Nanobody design against a Pseudoalteromonas DUF6795 domain-containing protein

The target is a DUF6795 domain-containing protein from Pseudoalteromonas: MFGMFKKQQVDLCSKVQGQLFISGHPAKGIRVHRILTYSGEQEFSDSTVTDSEGCFSLPKYSILSRKPNKPFFESFTHQYIYAEFEGNKSLIWFAKHRGKDELDSFAKKLGNIIGDLTDPEVQFEFNSGVSKVKYFANSRCRWDADFDIVEVFED

The starting binder is a nanobody, numbered sequentially along its chain: QGQLVESGGGLVQPGGSLRLSCADAGDTLSSRDYAWYRQAPGKERELVARIIIGIFTSYADFVKGRFTISRDNAKSTLYLQMNSLKPEDTAMYYCARDSPDSNRYDYWGQGTRVTVSA

Every structure and binding outcome here is computed, and none is measured.

Round 1 makes S30→L in the binder's CDR1, where the serine has no consistent contact with the target. Predicted affinity is about the same, and the starting design remains the parent. The leucine rests against target F76, but this added nonpolar contact appears to be worth little.

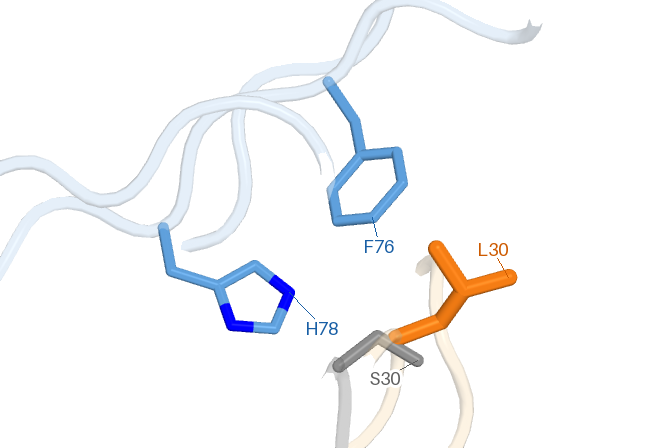
S30→L beside target F76 and H78, with the old side chain gray, the new one orange and target residues blue. The close-ups each come from a single predicted structure, whose polar contacts are dashed; a bond that most other predictions lack is treated as absent in the text.

Round 2 makes S99→G/N103→S in CDR3. Binder S99 has a backbone hydrogen bond to target K96, while N103 packs against target F94 and F136 and hydrogen-bonds with F94, Q123 and N138. Predicted affinity rises, and this design becomes the parent. The binder repositions: G99 makes a backbone hydrogen bond to target H78, S103 has no lasting contact, and binder L29, S31 and R32 reach target E41, E43 and G40, respectively. Losses include the salt bridge from binder R50 to target E121. Smaller CDR3 side chains may allow CDR1 to engage, though neither change is tested alone.

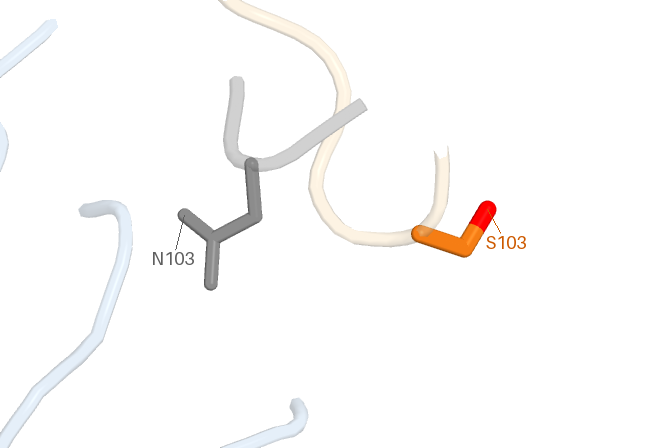
N103→S, with the old binder superimposed on the new pose.

Round 3 tries S102→T at a CDR3 serine that lies against target K96. Predicted affinity holds roughly level, so the parent stays. The threonine only grazes target K96 and F136, while binder R50 regains target E121 and the G99 backbone bonds to target K96. These gains and the looser packing may cancel.

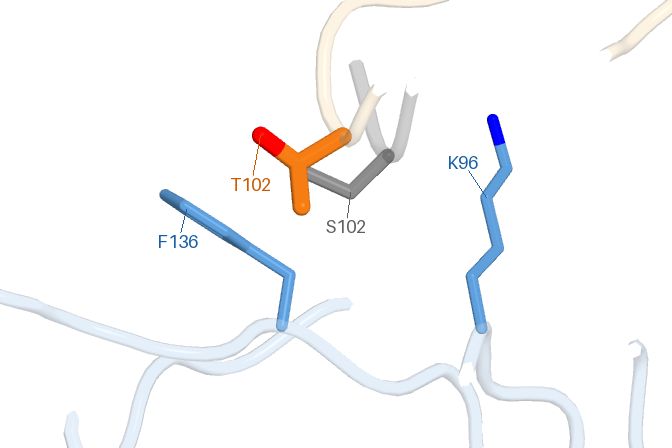
S102→T with target K96 and F136.

Round 4 pairs F56→W/D98→V. In CDR2, F56 packs against target Y82, K89, S90 and L91; in CDR3, D98 touches target H78 and forms a salt bridge with K96. Predicted affinity falls sharply, and the pair is dropped. The variant cannot be placed reliably on the target. Tryptophan may be too bulky, or valine may leave target K96 without a polar partner.

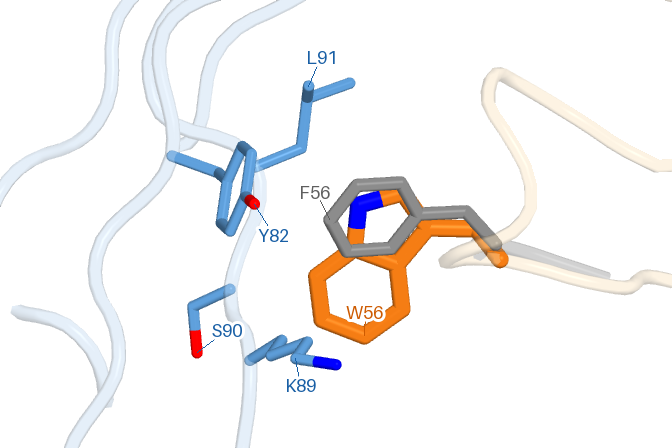
F56→W overlaid on the parent's pose, with target Y82, K89, S90 and L91.

In round 5 the changes are L29→Y/G99→S. CDR1 residue L29 lies along target G40, E41 and Q42, and the G99 backbone bonds to target H78. The result is a large fall in predicted affinity, and the parent is kept. With no dependable pose, crowding by the tyrosine ring and loss of glycine's flexibility are only possible explanations.

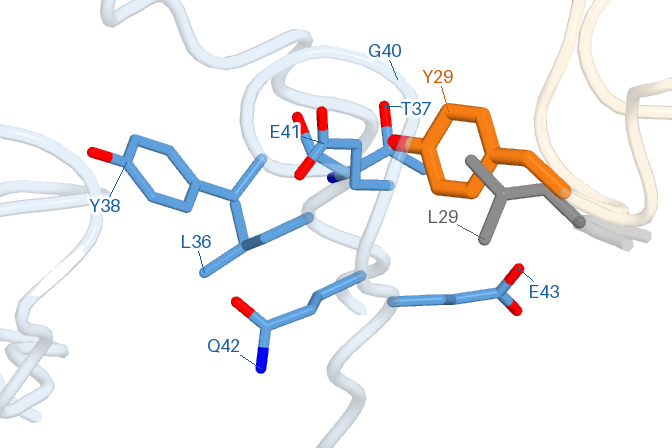
L29→Y overlaid on the parent's pose, near target G40, E41, Q42 and E43.

Round 6 makes S31→Q in CDR1, replacing a serine that hydrogen-bonds to target E43. Predicted affinity falls, and serine stays. Glutamine packs against target I35 and E43 without making that bond, probably because its longer side chain carries the polar group out of position.

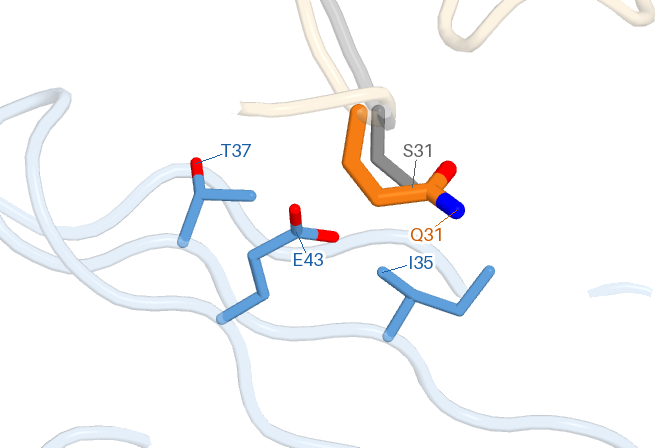
S31→Q with target I35, T37 and E43.

Round 7 tests L29→E/S30→D. In the parent, L29 rests on target G40 through Q42, and S30 hydrogen-bonds to target E43. Predicted affinity falls steeply, and neither change is kept. No reliable complex emerges. Two added carboxylates next to target E41 and E43 could be repelled, but their separate effects are unknown.

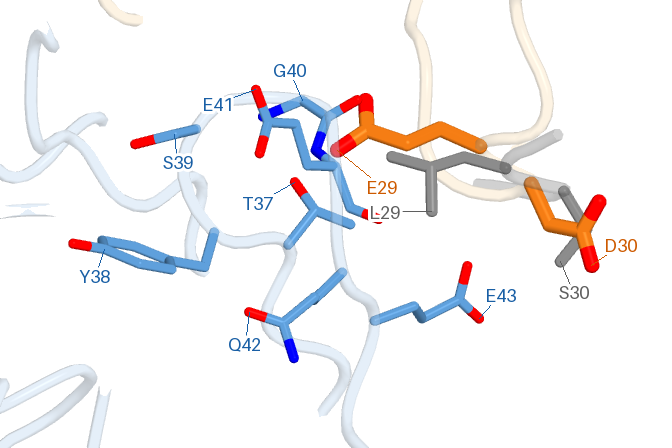
L29→E/S30→D overlaid on the parent's pose, along target T37 through E43.

Round 8 combines L29→K/F56→I, changing the leucine on target G40 through Q42 and the ring on target Y82 and K89 through L91. Predicted affinity falls far below the parent's, and the variant is set aside. In a shifted pose, K29 just brushes target S39, G40 and F76, and I56 retains only target Y82 and K89. Binder S31, R32 and D33 lose hydrogen bonds. Reduced packing and a loosened CDR1 probably outweigh the contacts gained by binder R50, G99 and R104.

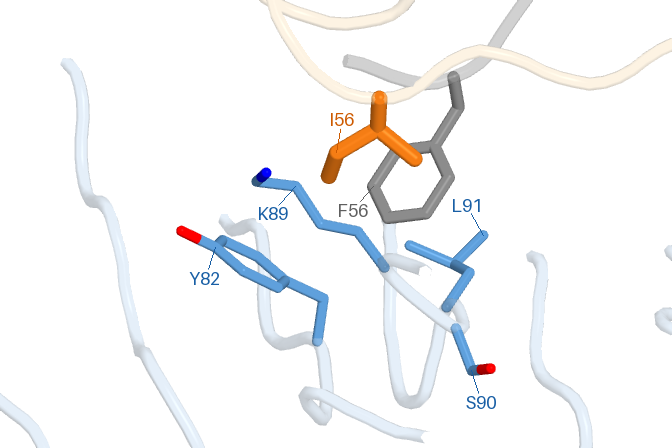
F56→I with target Y82, K89, S90 and L91.

Round 9 introduces D33→Y/S102→Y. CDR1 residue D33 touches and hydrogen-bonds to target Y80, and S102 sits against target K96. There is a large fall in predicted affinity, so the parent stands. The variant's placement is uncertain, but two aromatic rings may not fit where small polar residues approach the target closely.

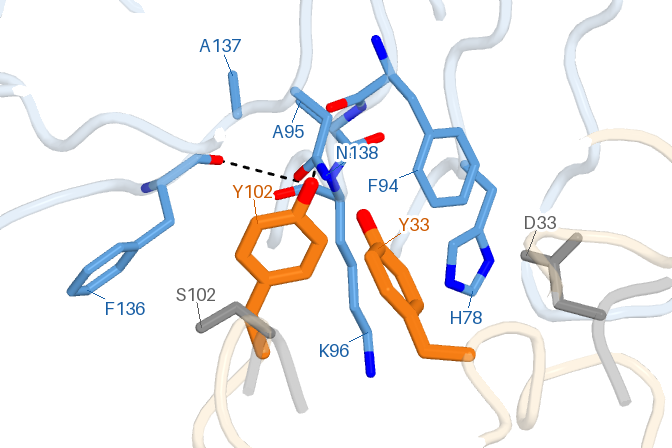
D33→Y/S102→Y near target H78, F94, K96 and F136.

Round 10 makes L29→E/D101→W. L29 contacts target G40 through Q42, and CDR3 residue D101 has a backbone hydrogen bond to target K96. Predicted affinity falls sharply, and both changes are discarded. The binder moves, putting E29 against target G40 and F76, and W101 against target E74, F76 and R98. Binder S31 and R32 lose their bonds to target E43 and G40, while L47 and R50 gain target F153 and E121. This mixed exchange does not explain so large a fall.

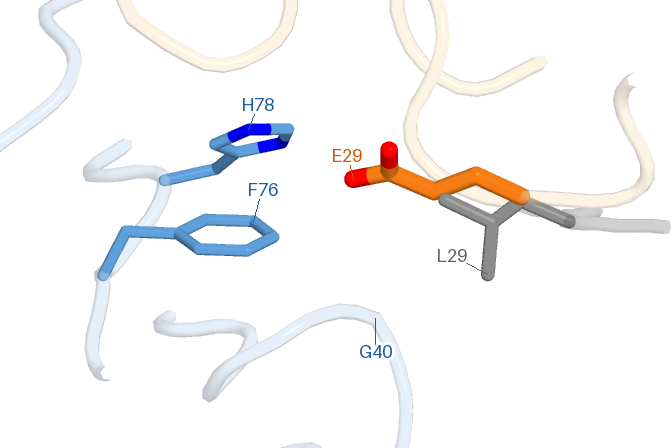
L29→E with target G40, F76 and H78, the old binder superimposed on the new pose.

Round 11 tries L29→D alone, again replacing the leucine that lies on target G40 through Q42. Predicted affinity falls a long way, and the parent is retained. No trustworthy pose is found. Aspartate may be too short either to replace the leucine's packing or to move its charge clear of this acidic stretch.

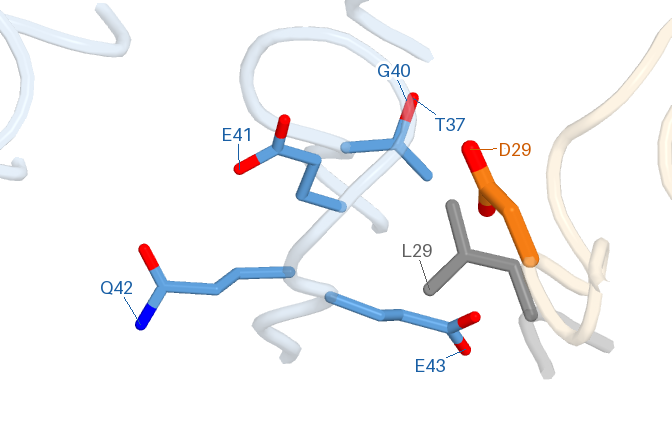
L29→D overlaid on the parent's pose, with target T37 and G40 through E43.

Round 12 pairs R32→H/I53→L. CDR1 residue R32 touches target G40 and hydrogen-bonds to its backbone, while CDR2 residue I53 packs against target Y80 and Y82. Predicted affinity falls steeply, and the pair is dropped. The binder has no well-defined placement. Histidine lacks arginine's reach and most of its charge, which may matter more than the exchange of one aliphatic residue for another.

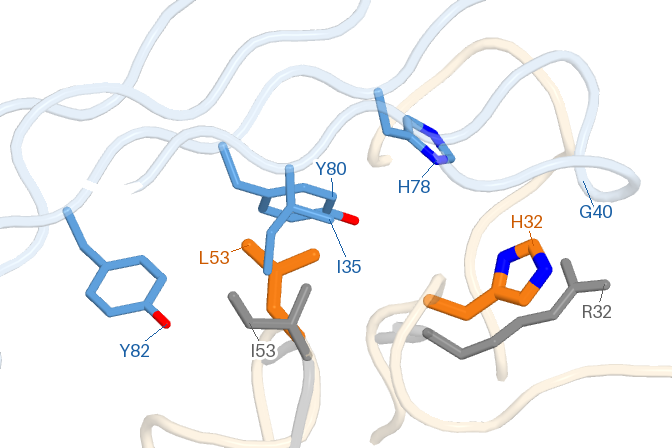
R32→H/I53→L overlaid on the parent's pose, near target G40, Y80 and Y82.

Round 13 combines L29→E/I53→L, at the positions facing target G40 through Q42 and target Y80 and Y82. Predicted affinity rises, giving a new parent. E29 only skims target G40 and E41, and L53 keeps both tyrosines. As the pose shifts, binder R32 trades its bond to target G40 for a hydrogen bond to T37 and a salt bridge with E43. Binder L47 gains target F153, while S31 and I55 lose contacts. The arginine's new partners may explain the rise. Both changes have appeared in pairs that fared far worse, so a pair's result is no verdict on each member.

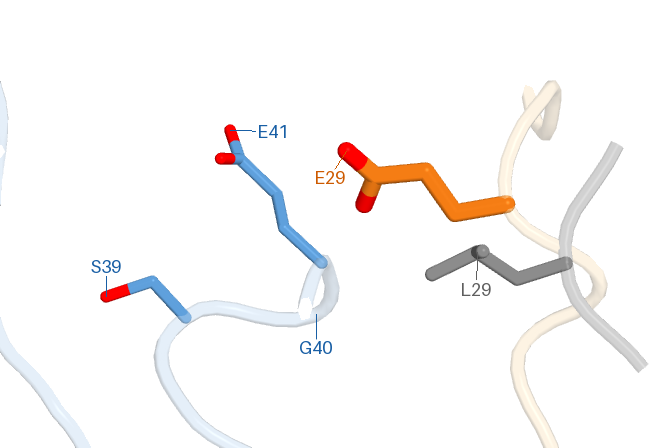
L29→E with target S39, G40 and E41, the old binder superimposed on the new pose.

Round 14 makes I52→V/L53→I in CDR2. I52 sits among target Y80, L91, F94 and N138, and L53 against target Y80 and Y82. A large fall in predicted affinity leaves the parent in place. There is no reliable pose to inspect; valine may underfill this largely hydrophobic patch, and the reversion at 53 may undo part of the previous gain.

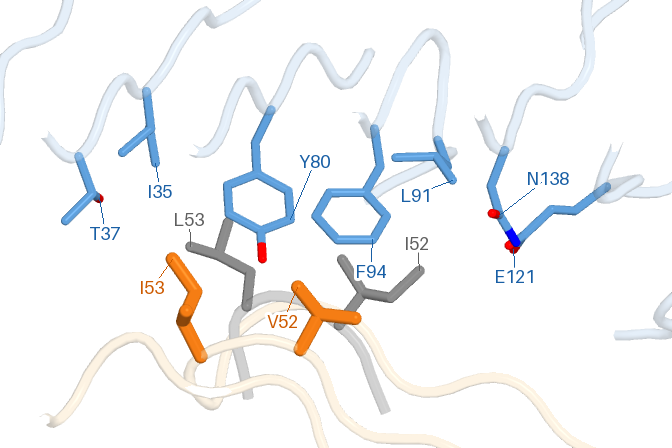
I52→V/L53→I near target Y80, L91, F94 and N138.

Round 15 tests F56→L/S103→N. F56 covers target Y82 and K89 through L91, and S103 now touches target F136. Predicted affinity falls, and the parent is unchanged. L56 loses target S90, while N103 packs against target F94 and F136 and hydrogen-bonds to N138. The pose moves, adding packing at binder L53 and I55 but separating R32 from target T37 and I52 from target L91 and N138. The local gains may come at the expense of fit elsewhere.

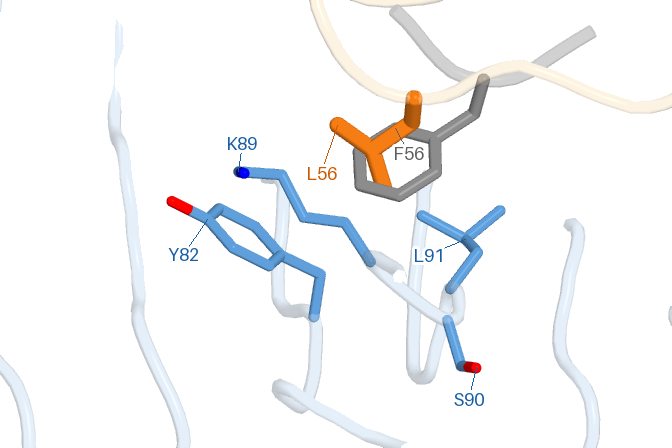
F56→L with target Y82, K89, S90 and L91.

Round 16 tries R32→Y, replacing the arginine that bonds to target T37 and pairs with E43. Predicted affinity falls heavily, so arginine stays. The tyrosine finds no lasting partner, and binder I52 and L53 lose some packing, although I55 and D101 gain contacts. This single change suggests that a long, positive side chain here helps to seat CDR2 as well.

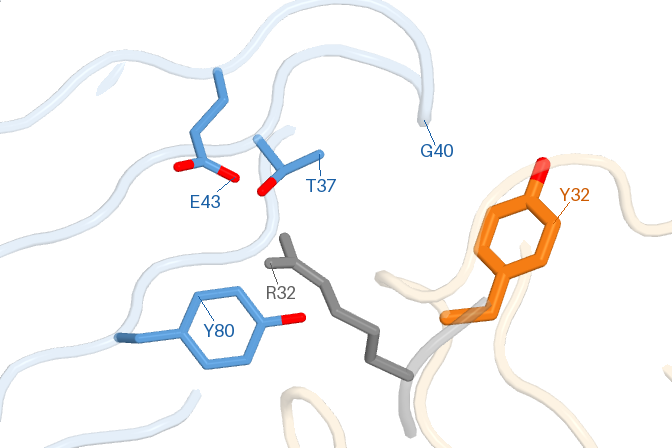
R32→Y with target T37, G40, E43 and Y80.

In round 17 the changes are I52→L/L53→I, at the residues that together cover target Y80, Y82, L91, F94 and N138. Predicted affinity falls sharply, and neither is carried forward. L52 keeps only target F94, and I53 only target Y80. Binder R32 also loses target T37 and E43. Since leucine and isoleucine are isomers, the likely cause is the position of their branches.

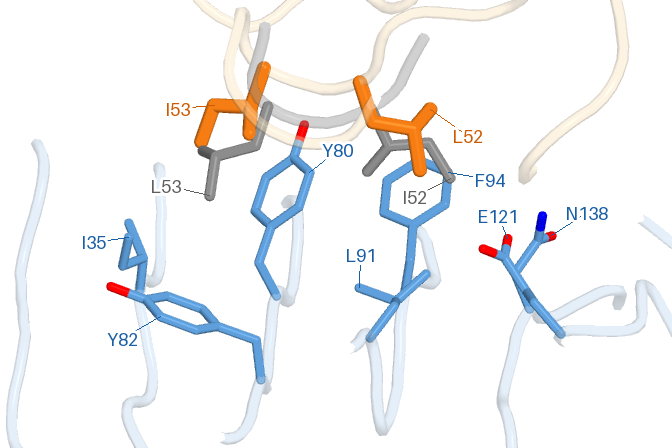
I52→L/L53→I near target Y80, Y82, L91 and F94.

Round 18 makes D98→S in CDR3, where the aspartate lies against target K96 and forms a salt bridge with it. Predicted affinity rises, and the change is kept. S98 hydrogen-bonds to that lysine, and in the adjusted pose binder D33 takes over the salt bridge. Framework Y37 gains a hydrogen bond to target E151 and binder L53 reaches target I35, while R32, I52 and L53 give up some contacts. Serine may suit the site because it remains a polar partner for the lysine while letting another acid approach.

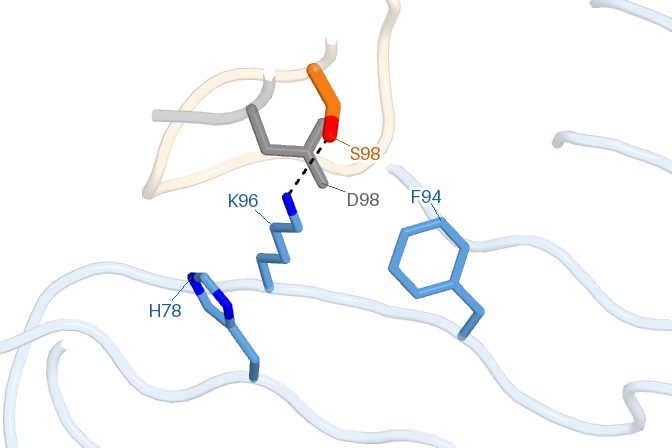
D98→S with target H78, F94 and K96.

The round 18 design is the best overall. It carries L29→E/I53→L/D98→S/S99→G/N103→S, and its predicted affinity is far above that of the start: QGQLVESGGGLVQPGGSLRLSCADAGDTESSRDYAWYRQAPGKERELVARIILGIFTSYADFVKGRFTISRDNAKSTLYLQMNSLKPEDTAMYYCARSGPDSSRYDYWGQGTRVTVSA

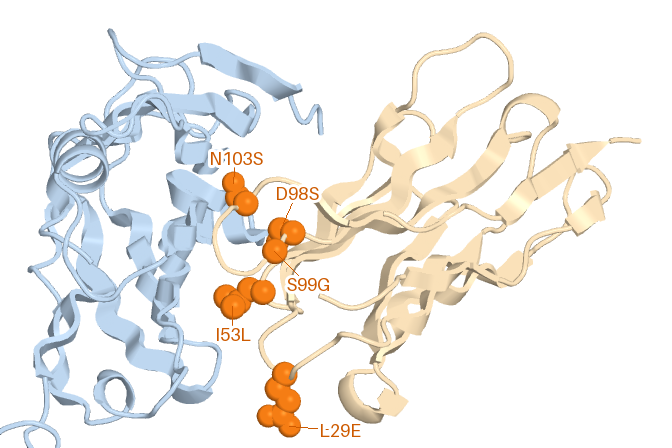
The final complex, with the target pale blue, the binder pale orange and side chains that differ from the start as orange spheres.

Against this target, the predictions favor a closely fitted hydrophobic CDR2 surrounded by complementary charges. In the confidently modelled final complex, binder I52 packs against target Y80, L91 and F94, L53 against target I35 and Y80, and F56 against target Y82 and K89. Salt bridges join binder R32, D33, R50 and D101 to target E43, K96, E121 and R98, respectively. Framework Y37 and L47 extend the interface to target E151 and F153.

The clearest single-change evidence favors a long, positive residue at binder position 32 and a small, neutral, polar one at 98. Small residues at 99 and 103 are favored as a pair, in a CDR3 that runs past target F76, H78, F94, K96 and F136. Binder E29 has no steady contact in the final complex, so its own contribution is unclear.

The predictions disfavor tyrosine at binder position 32 and, in the parent where they are tested, aspartate at 29 and glutamine at 31. They also argue against reshaping I52, replacing F56 or adding large aromatics at 29, 33, 101 or 102, though that evidence comes only from paired changes. Every gain in predicted affinity comes with a shift in pose, so a change is best judged by its effect on the whole interface.